Side-chain replacements in a nanobody directed at a ChsH2 OB-fold protein

The target was a ChsH2 C-terminal OB-fold domain-containing protein from Burkholderiaceae.

Target sequence: MMPVPIESARSKYLQGLASGKLLYQFDRVAGVPVFFPREVGPSGRPDALEWRCSAGFGAIYAITVFHPKGRAPYPIVIVELDEGFRLMSTVIGDCAGLSIGSRVRAGFEATADEYRVVFEVVR

Starting nanobody, numbered sequentially along the chain: ELQLVESGGGLVQAGGSLTVSCAASGRSLRRFALAWSRQAPGKERELVAGIRGKGVTKYADTVKGRFTISRDNAKNTLYLQMNSLKPEDTAMYYCAAKKVFRPEDEGNYDYWGQGTQVTVSG

Here is the predicted structure of the unmutated complex.
Amino acid sequence: MMPVPIESARSKYLQGLASGKLLYQFDRVAGVPVFFPREVGPSGRPDALEWRCSAGFGAIYAITVFHPKGRAPYPIVIVELDEGFRLMSTVIGDCAGLSIGSRVRAGFEATADEYRVVFEVVR
Amino acid sequence: ELQLVESGGGLVQAGGSLTVSCAASGRSLRRFALAWSRQAPGKERELVAGIRGKGVTKYADTVKGRFTISRDNAKNTLYLQMNSLKPEDTAMYYCAAKKVFRPEDEGNYDYWGQGTQVTVSG
């Protein structure tokens, strides 16, 4: 009988994405969200980290448009989630008028091996 | 561009079984959330079964235990195996696909096939 592997912070995050959940961590001692999931937060205390689920709403914090040769341009964005953490992503769907401060919500897109979070403009 | 074509519909006796297929072209299905929906005459379209990611499946309560959704990535084909068919399963069956999924937006798909008719006689 093989033991069940210990679930890493990254593995738990990815399983959340496959279930349509944007998980993040919160360091209860430092009082701040933690994103890129990790084993230890800014407080240095591993028992201070707790998992939380983002509602998936946020705003564009930074944006640039990438112009690949022979393909349509697409946005590269940093989104600040309402819970106070940031992540790099893209915006899918209608990007007309997309700018810093535009309201967005998370969606989940399959890649070859995993899911990734992407965003759409909230109307 | 992704195109979806259903086949395998027909007339079947109550209690019988039928498999419908959805052949995809233009793009690989492996990166899509996929579903079968159905629409009976005079009724709204309803989600029957969905499959996404690494084989996560979902079924309408009315078909749970009788229908099985599956896909074959090598053949780029989505299947619905329907067992213990009832007259109320009579409907046009549609294959659907969506690249970006959200649990709260269930039933909203970007690509649809033309449908295949399944008729269950009593």
């Amino acid at each position: 009988m093989m033991p069940v592997p210990i679930e890493s912070a990254r593995s738990k995050y990815l399983q959340g994405l496959a279930s349509g959940k944007l998980l993040y961590q919160f360091d209860r001692v430092a009082g701040v969200p933690v994103f890129f999931p990790r084993e230890v937060g800014p407080s240095g205390r591993p028992d201070a980290l707790e998992w939380r689920c983002s509602a998936g709403f946020g705003a564009i914090y930074a944006i640039t448009v990438f112009h690949p040769k022979g393909r349509a341009p697409y946005p590269i964005v940093i989104v600040e989630l309402d819970e106070g953490f940031r992540l790099m992503s893209t915006v899918i769907g209608d990007c007309a008028g997309l700018s810093i401060g535009s309201r967005v919500r998370a969606g989940f897109e399959a890649t070859a091996d995993e899911y990734r979070v992407v965003f759409e403009v909230v109307r | 561009e992704l195109q979806l074509v259903e086949s395998g519909g027909g007339l079947v006796q109550a209690g019988g079984s039928l498999t419908v297929s959805c052949a995809a072209s233009g793009r690989s299905l492996r990166r899509f959330a996929l579903a079968w929906s159905r629409q009976a005459p005079g009724k709204e379209r309803e989600l029957v079964a969905g499959i996404r990611g690494k084989g996560v499946t979902k079924y309408a309560d009315t078909v749970k235990g009788r229908f099985t959704i599956s896909r074959d990535n090598a053949k780029n084909t989505l299947y619905l195996q329907m067992n213990s068919l009832k007259p109320e399963d009579t409907a046009m069956y549609y294959c659907a696909a969506k690249k970006v999924f959200r649990p709260e937006d269930e039933g909203n798909y970007d690509y649809w096939g033309q449908g295949t008719q399944v008729t269950v006689s009593g």

All structures and binding outcomes described here were predicted by computation rather than measured.

The first candidate carried D105Y in CDR3, where the binder's aspartate had formed a salt bridge with target R105. Once D105Y was introduced, the nanobody became a weaker predicted binder. It could not be placed reliably on the target, possibly because the charge pair was gone.

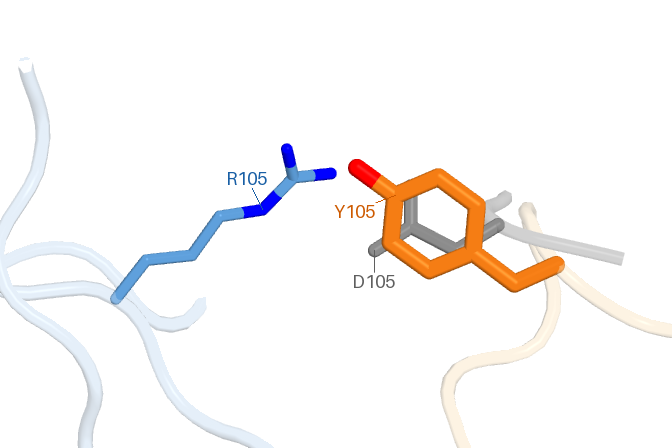
D105Y is shown beside target R105, with the old side chain in gray, the new one in orange and the target in blue. These views use one predicted model apiece and draw its polar contacts as dashes; the discussion ignores those that don't recur across predictions.

D105I exchanged the same salt-bridging aspartate for a branched hydrocarbon. It was predicted to underperform the template, meaning the best design so far, here the starting sequence. No dependable binding mode emerged, suggesting that neither aromatic nor aliphatic bulk could substitute for the charge.

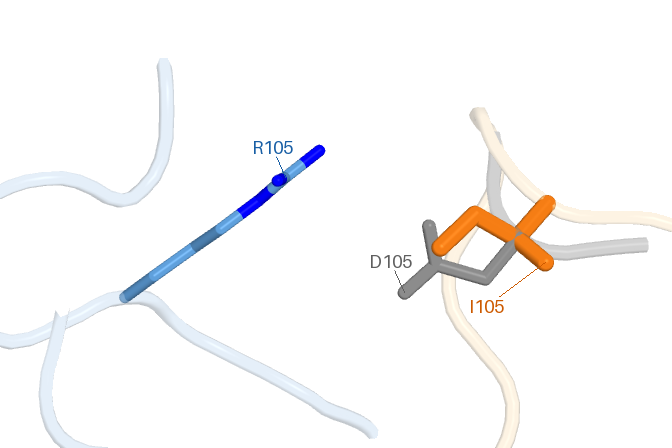
D105I is shown beside target R105.

R102Y replaced a CDR3 arginine that lay against target R105, A106, G107 and E120, hydrogen-bonding to the A106 backbone and forming a salt bridge with E120. The computed result was a probable gain in affinity, and this candidate became the template. The tyrosine kept those neighbours and hydrogen-bonded to E120, while binder K99 gained hydrogen bonds to the target A110 backbone and binder V100 reached target I92. The ring plausibly preserved packing while relieving repulsion from target R105.

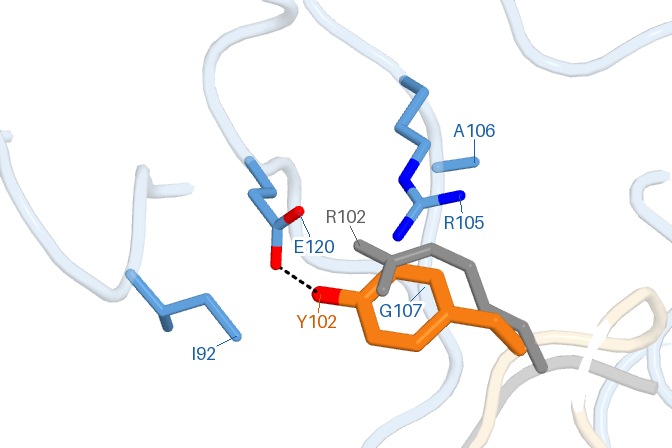
R102Y is shown with target I92, R105, A106, G107 and E120.

R30Q+G53A+P103D altered all three CDRs. Binder R30 had touched target A112 and paired with D113, binder G53 had grazed target A18 and Y115, and binder P103 had rested on target G20 and F108. The set left the nanobody with much weaker predicted binding and no reliable placement. No single replacement could be blamed.

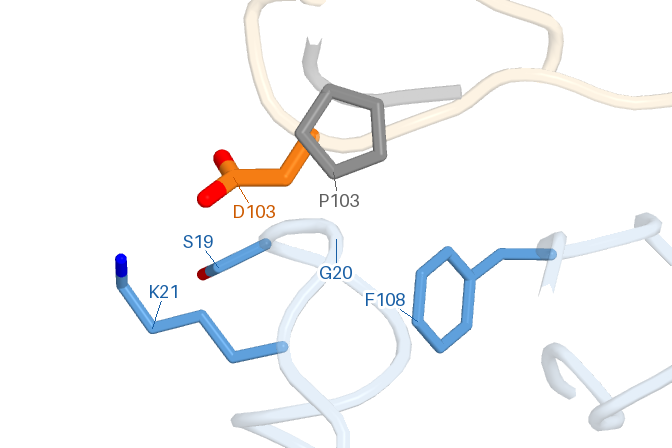
P103D is shown with target S19, G20, K21 and F108.

Y102N shortened the binder side chain that covered target R105 through G107 and hydrogen-bonded to E120. With it, the nanobody became a far weaker predicted binder. The complex was poorly defined, perhaps because asparagine, although able to form hydrogen bonds, was too small to span these strand residues.

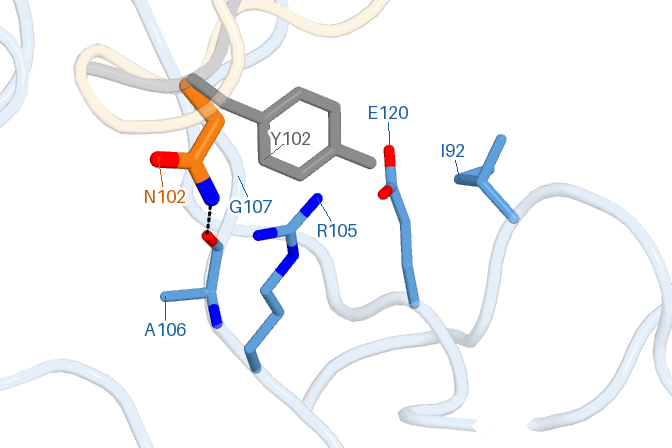
Y102N is shown with target I92, R105, A106, G107 and E120.

Y102I put an aliphatic residue in place of the same tyrosine, the partner of target E120. It was predicted to fall far short of the template and also lacked a settled orientation. Hydrophobicity alone apparently could not replace the long, flat ring and its polar tip.

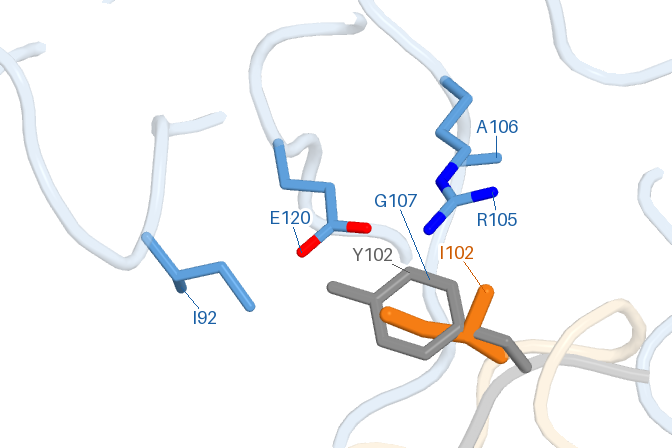
Y102I is shown with target I92, R105, A106, G107 and E120.

P103S removed the CDR3 proline that rested on target G20 and F108. The prediction suggested no real difference in affinity, and the template was retained. Serine only brushed those residues, and binder E104 lost its salt bridge to target R105, so neither interaction seemed essential here.

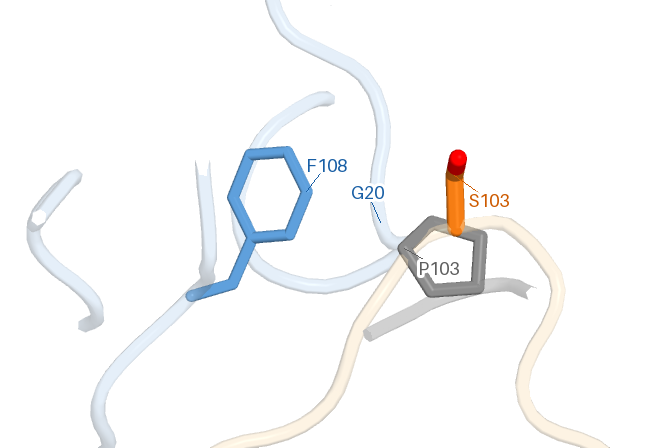
P103S is shown with target G20 and F108.

R52G deleted a CDR2 side chain that hydrogen-bonded to the target A18 backbone and leaned on target Y115. This left the nanobody binding much less tightly in the prediction, with no trustworthy bound arrangement. Arginine probably served as an anchor between the target's helix and strand, a reach that glycine lacks.

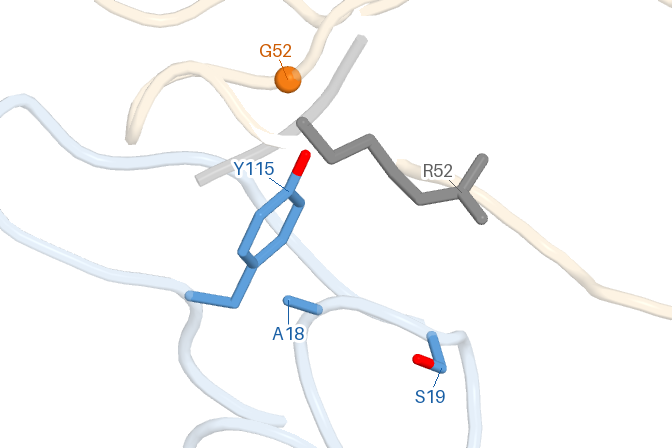
R52G is shown with target A18, S19 and Y115.

K54V+K99I+P103F introduced hydrophobic residues into CDR2 and CDR3. Binder K54 had skimmed target D113, binder K99 had met target E109 and hydrogen-bonded to the A110 backbone, and binder P103 had contacted target G20 and F108. Once these were replaced, modelled binding became far weaker and the placement uncertain. Losing a lysine beside acidic E109 may have contributed, although that change was not isolated.

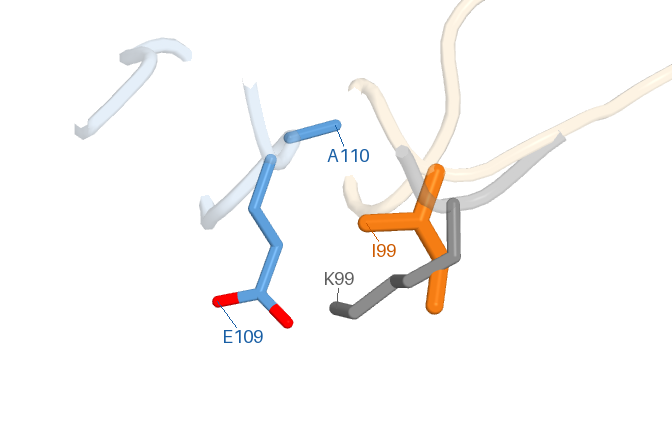
K99I is shown with target E109 and A110, with the variant laid onto the template's pose.

G53R added a long, charged side chain at a CDR2 glycine that lightly touched target A18 and Y115. It was predicted to underperform the template by a wide margin. No convincing complex formed, which suggested that the position had little room or needed glycine's backbone freedom.

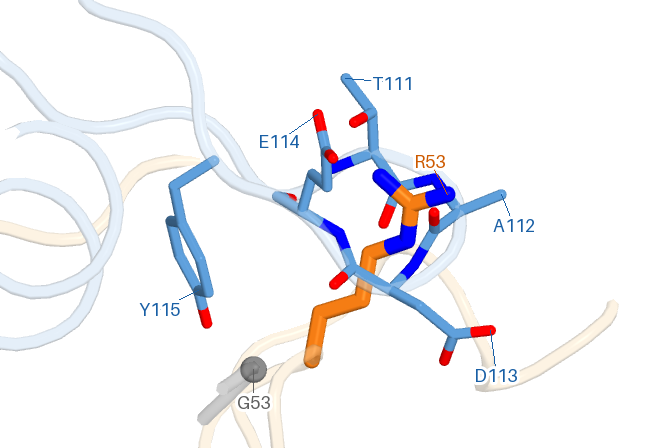
G53R is shown with target T111 through Y115, with the variant laid onto the template's pose.

In G55D+V56N+E104D, binder G55 had lacked a steady contact, its CDR2 neighbour V56 had lain against target A18, and binder E104 had paired with target R105. The computed result was a probable gain in affinity, and all three replacements entered the template. N56 stayed on A18 and hydrogen-bonded to target S19, D104 kept the salt bridge, and D55 found no steady partner. Binder R30 and F101 also gained packing against target D113 and A18, respectively. The added hydrogen bond may have helped, but the gain belonged to the set.

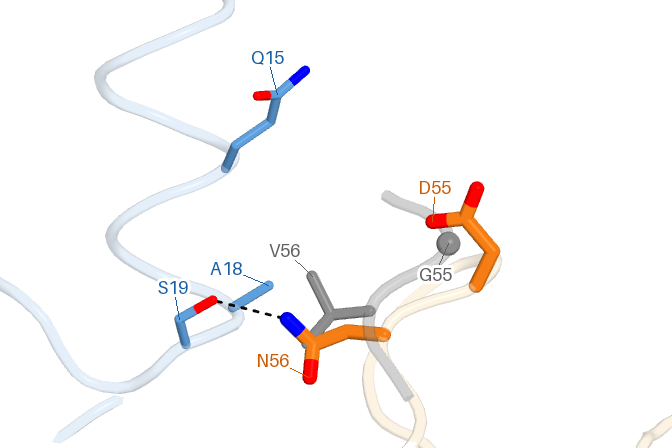
V56N and G55D are shown with target Q15, A18 and S19.

N56P+K99R+Y102S changed binder residues that hydrogen-bonded to target S19, A110 and E120, respectively. It left predicted binding far weaker, and no new contacts could be assigned with confidence. Loss of the tyrosine might have sufficed, judging from the earlier single replacements, so the effects of the other two remained unknown.

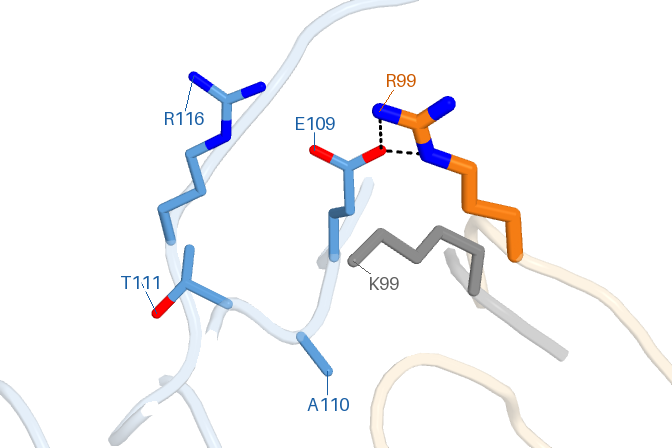
K99R is shown with target E109, A110, T111 and R116.

A33T enlarged a CDR1 alanine that only just reached target A110 and Y115. With this replacement, the nanobody became a tighter predicted binder and the new template. T33 hydrogen-bonded to Y115, although binder F101 lost its packing against target A18. A small hydroxyl-bearing side chain apparently turned a marginal contact into a specific one.

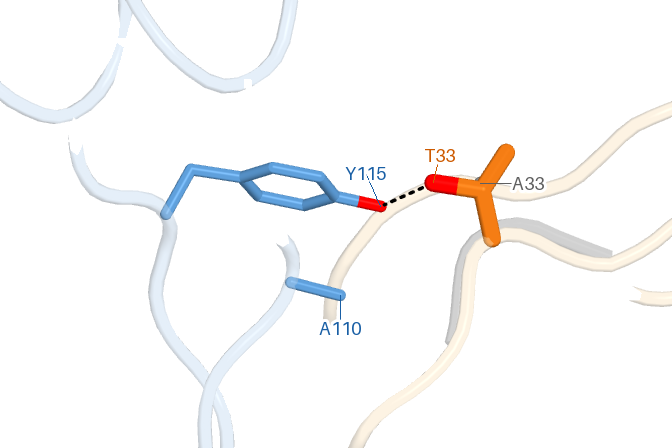
A33T is shown with target A110 and Y115.

G53V placed a branched side chain at the CDR2 glycine, which now grazed only target Y115. It was predicted to fall far below the template. Valine contacted target A110, D113, E114 and Y115, and its backbone hydrogen-bonded to Y115, while binder N56 lost its bond to target S19. The added contacts did not explain the drop; as with arginine, bulk may have displaced the loop.

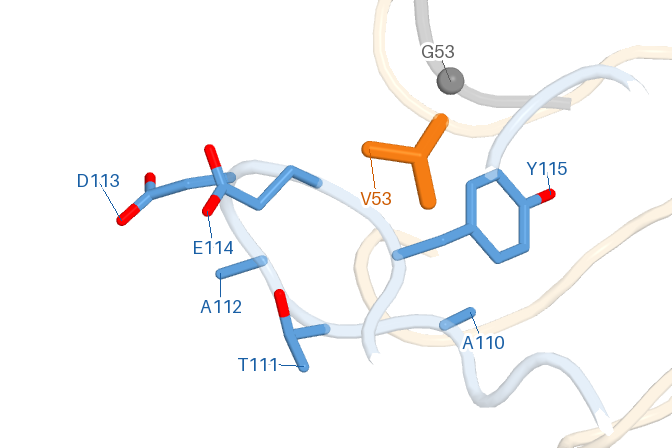
G53V is shown with target A110 through Y115.

R30H replaced the CDR1 arginine that lay along target A112 and D113 and formed a salt bridge with the latter. The calculation indicated probably no real change in affinity, and the template was kept. Histidine retained the packing and hydrogen-bonded to D113, including backbone to backbone, which may have offset the lost charge pair.

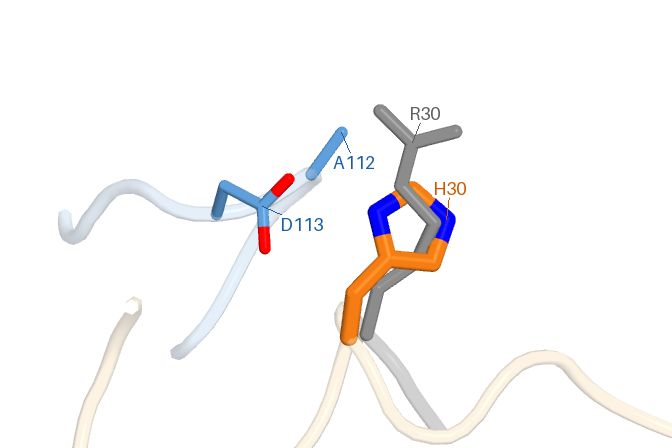
R30H is shown with target A112 and D113.

T33W+N56W+Y102E replaced the binder's hydrogen-bond partners for target Y115, S19 and E120. Together they left the nanobody binding far less tightly in the model, without a credible orientation. Crowding by the tryptophans and repulsion between binder E102 and target E120 were plausible but inseparable causes.

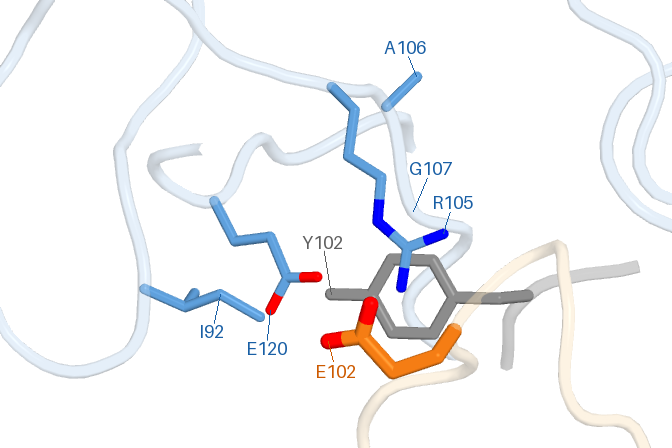
Y102E is shown with target I92, R105, A106, G107 and E120, with the variant laid onto the template's pose.

F32E put a charge at a CDR1 phenylalanine in faint contact with target A110 and Y115. Once it was introduced, the nanobody became a much weaker predicted binder. E32 still brushed A110, and binder R31 gained hydrogen bonds to the backbone of target T111, A112 and D113. However, binder R30 lost its packing against A112, and binder T33 and R52 lost their interactions with Y115. The phenylalanine may therefore have supported the shape of the loop.

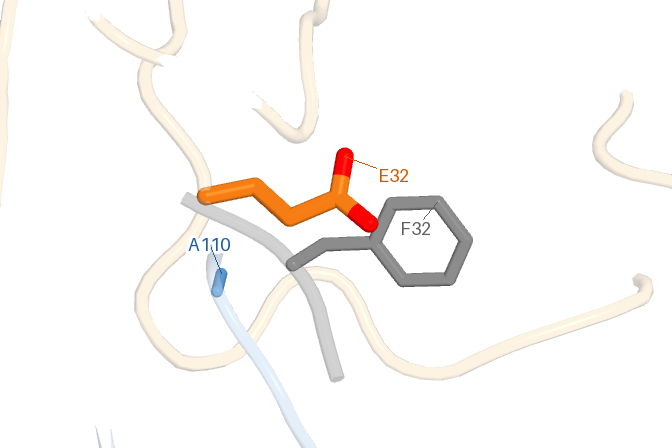
F32E is shown beside target A110.

The best design carried A33T+G55D+V56N+R102Y+E104D, had a confidently modelled interface and was predicted to bind far better than the starting nanobody.

Final sequence: ELQLVESGGGLVQAGGSLTVSCAASGRSLRRFTLAWSRQAPGKERELVAGIRGKDNTKYADTVKGRFTISRDNAKNTLYLQMNSLKPEDTAMYYCAAKKVFYPDDEGNYDYWGQGTQVTVSG

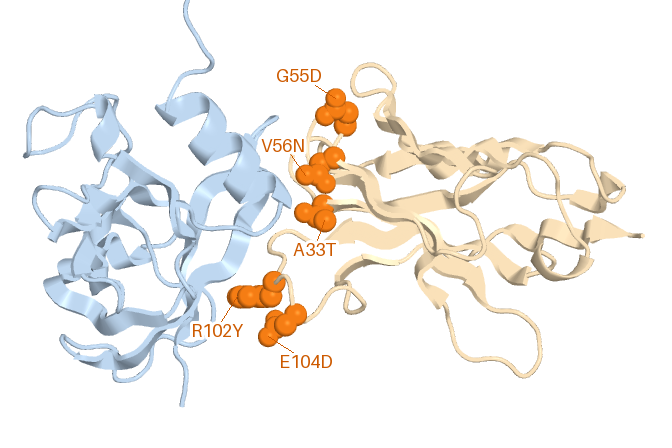
The whole final complex is shown with the target in pale blue, the binder in pale orange and the side chains that differ from the start as orange spheres.

Overall, the predictions favored a CDR3 laid along the target strand from R105 to A110. Binder K99 and F101 supplied backbone hydrogen bonds, V100 and F101 supplied hydrophobic packing, and tyrosine was the best residue tried at position 102. Acidic binder residues suited target R105: D104 paired with it in the final model, and D105 was worth keeping when tested in the starting design. Around target A18, S19 and Y115, the predictions favored a long arginine at binder position 52, glycine at 53 and a small hydroxyl side chain at 33, with asparagine at 56 supported only as part of a set. Binder positions 30 and 103 tolerated histidine and serine, respectively. The changes to avoid were short or aliphatic residues at binder position 102, uncharged bulk at 105, bulk at 53, removal of the R52 side chain and an acid in place of F32.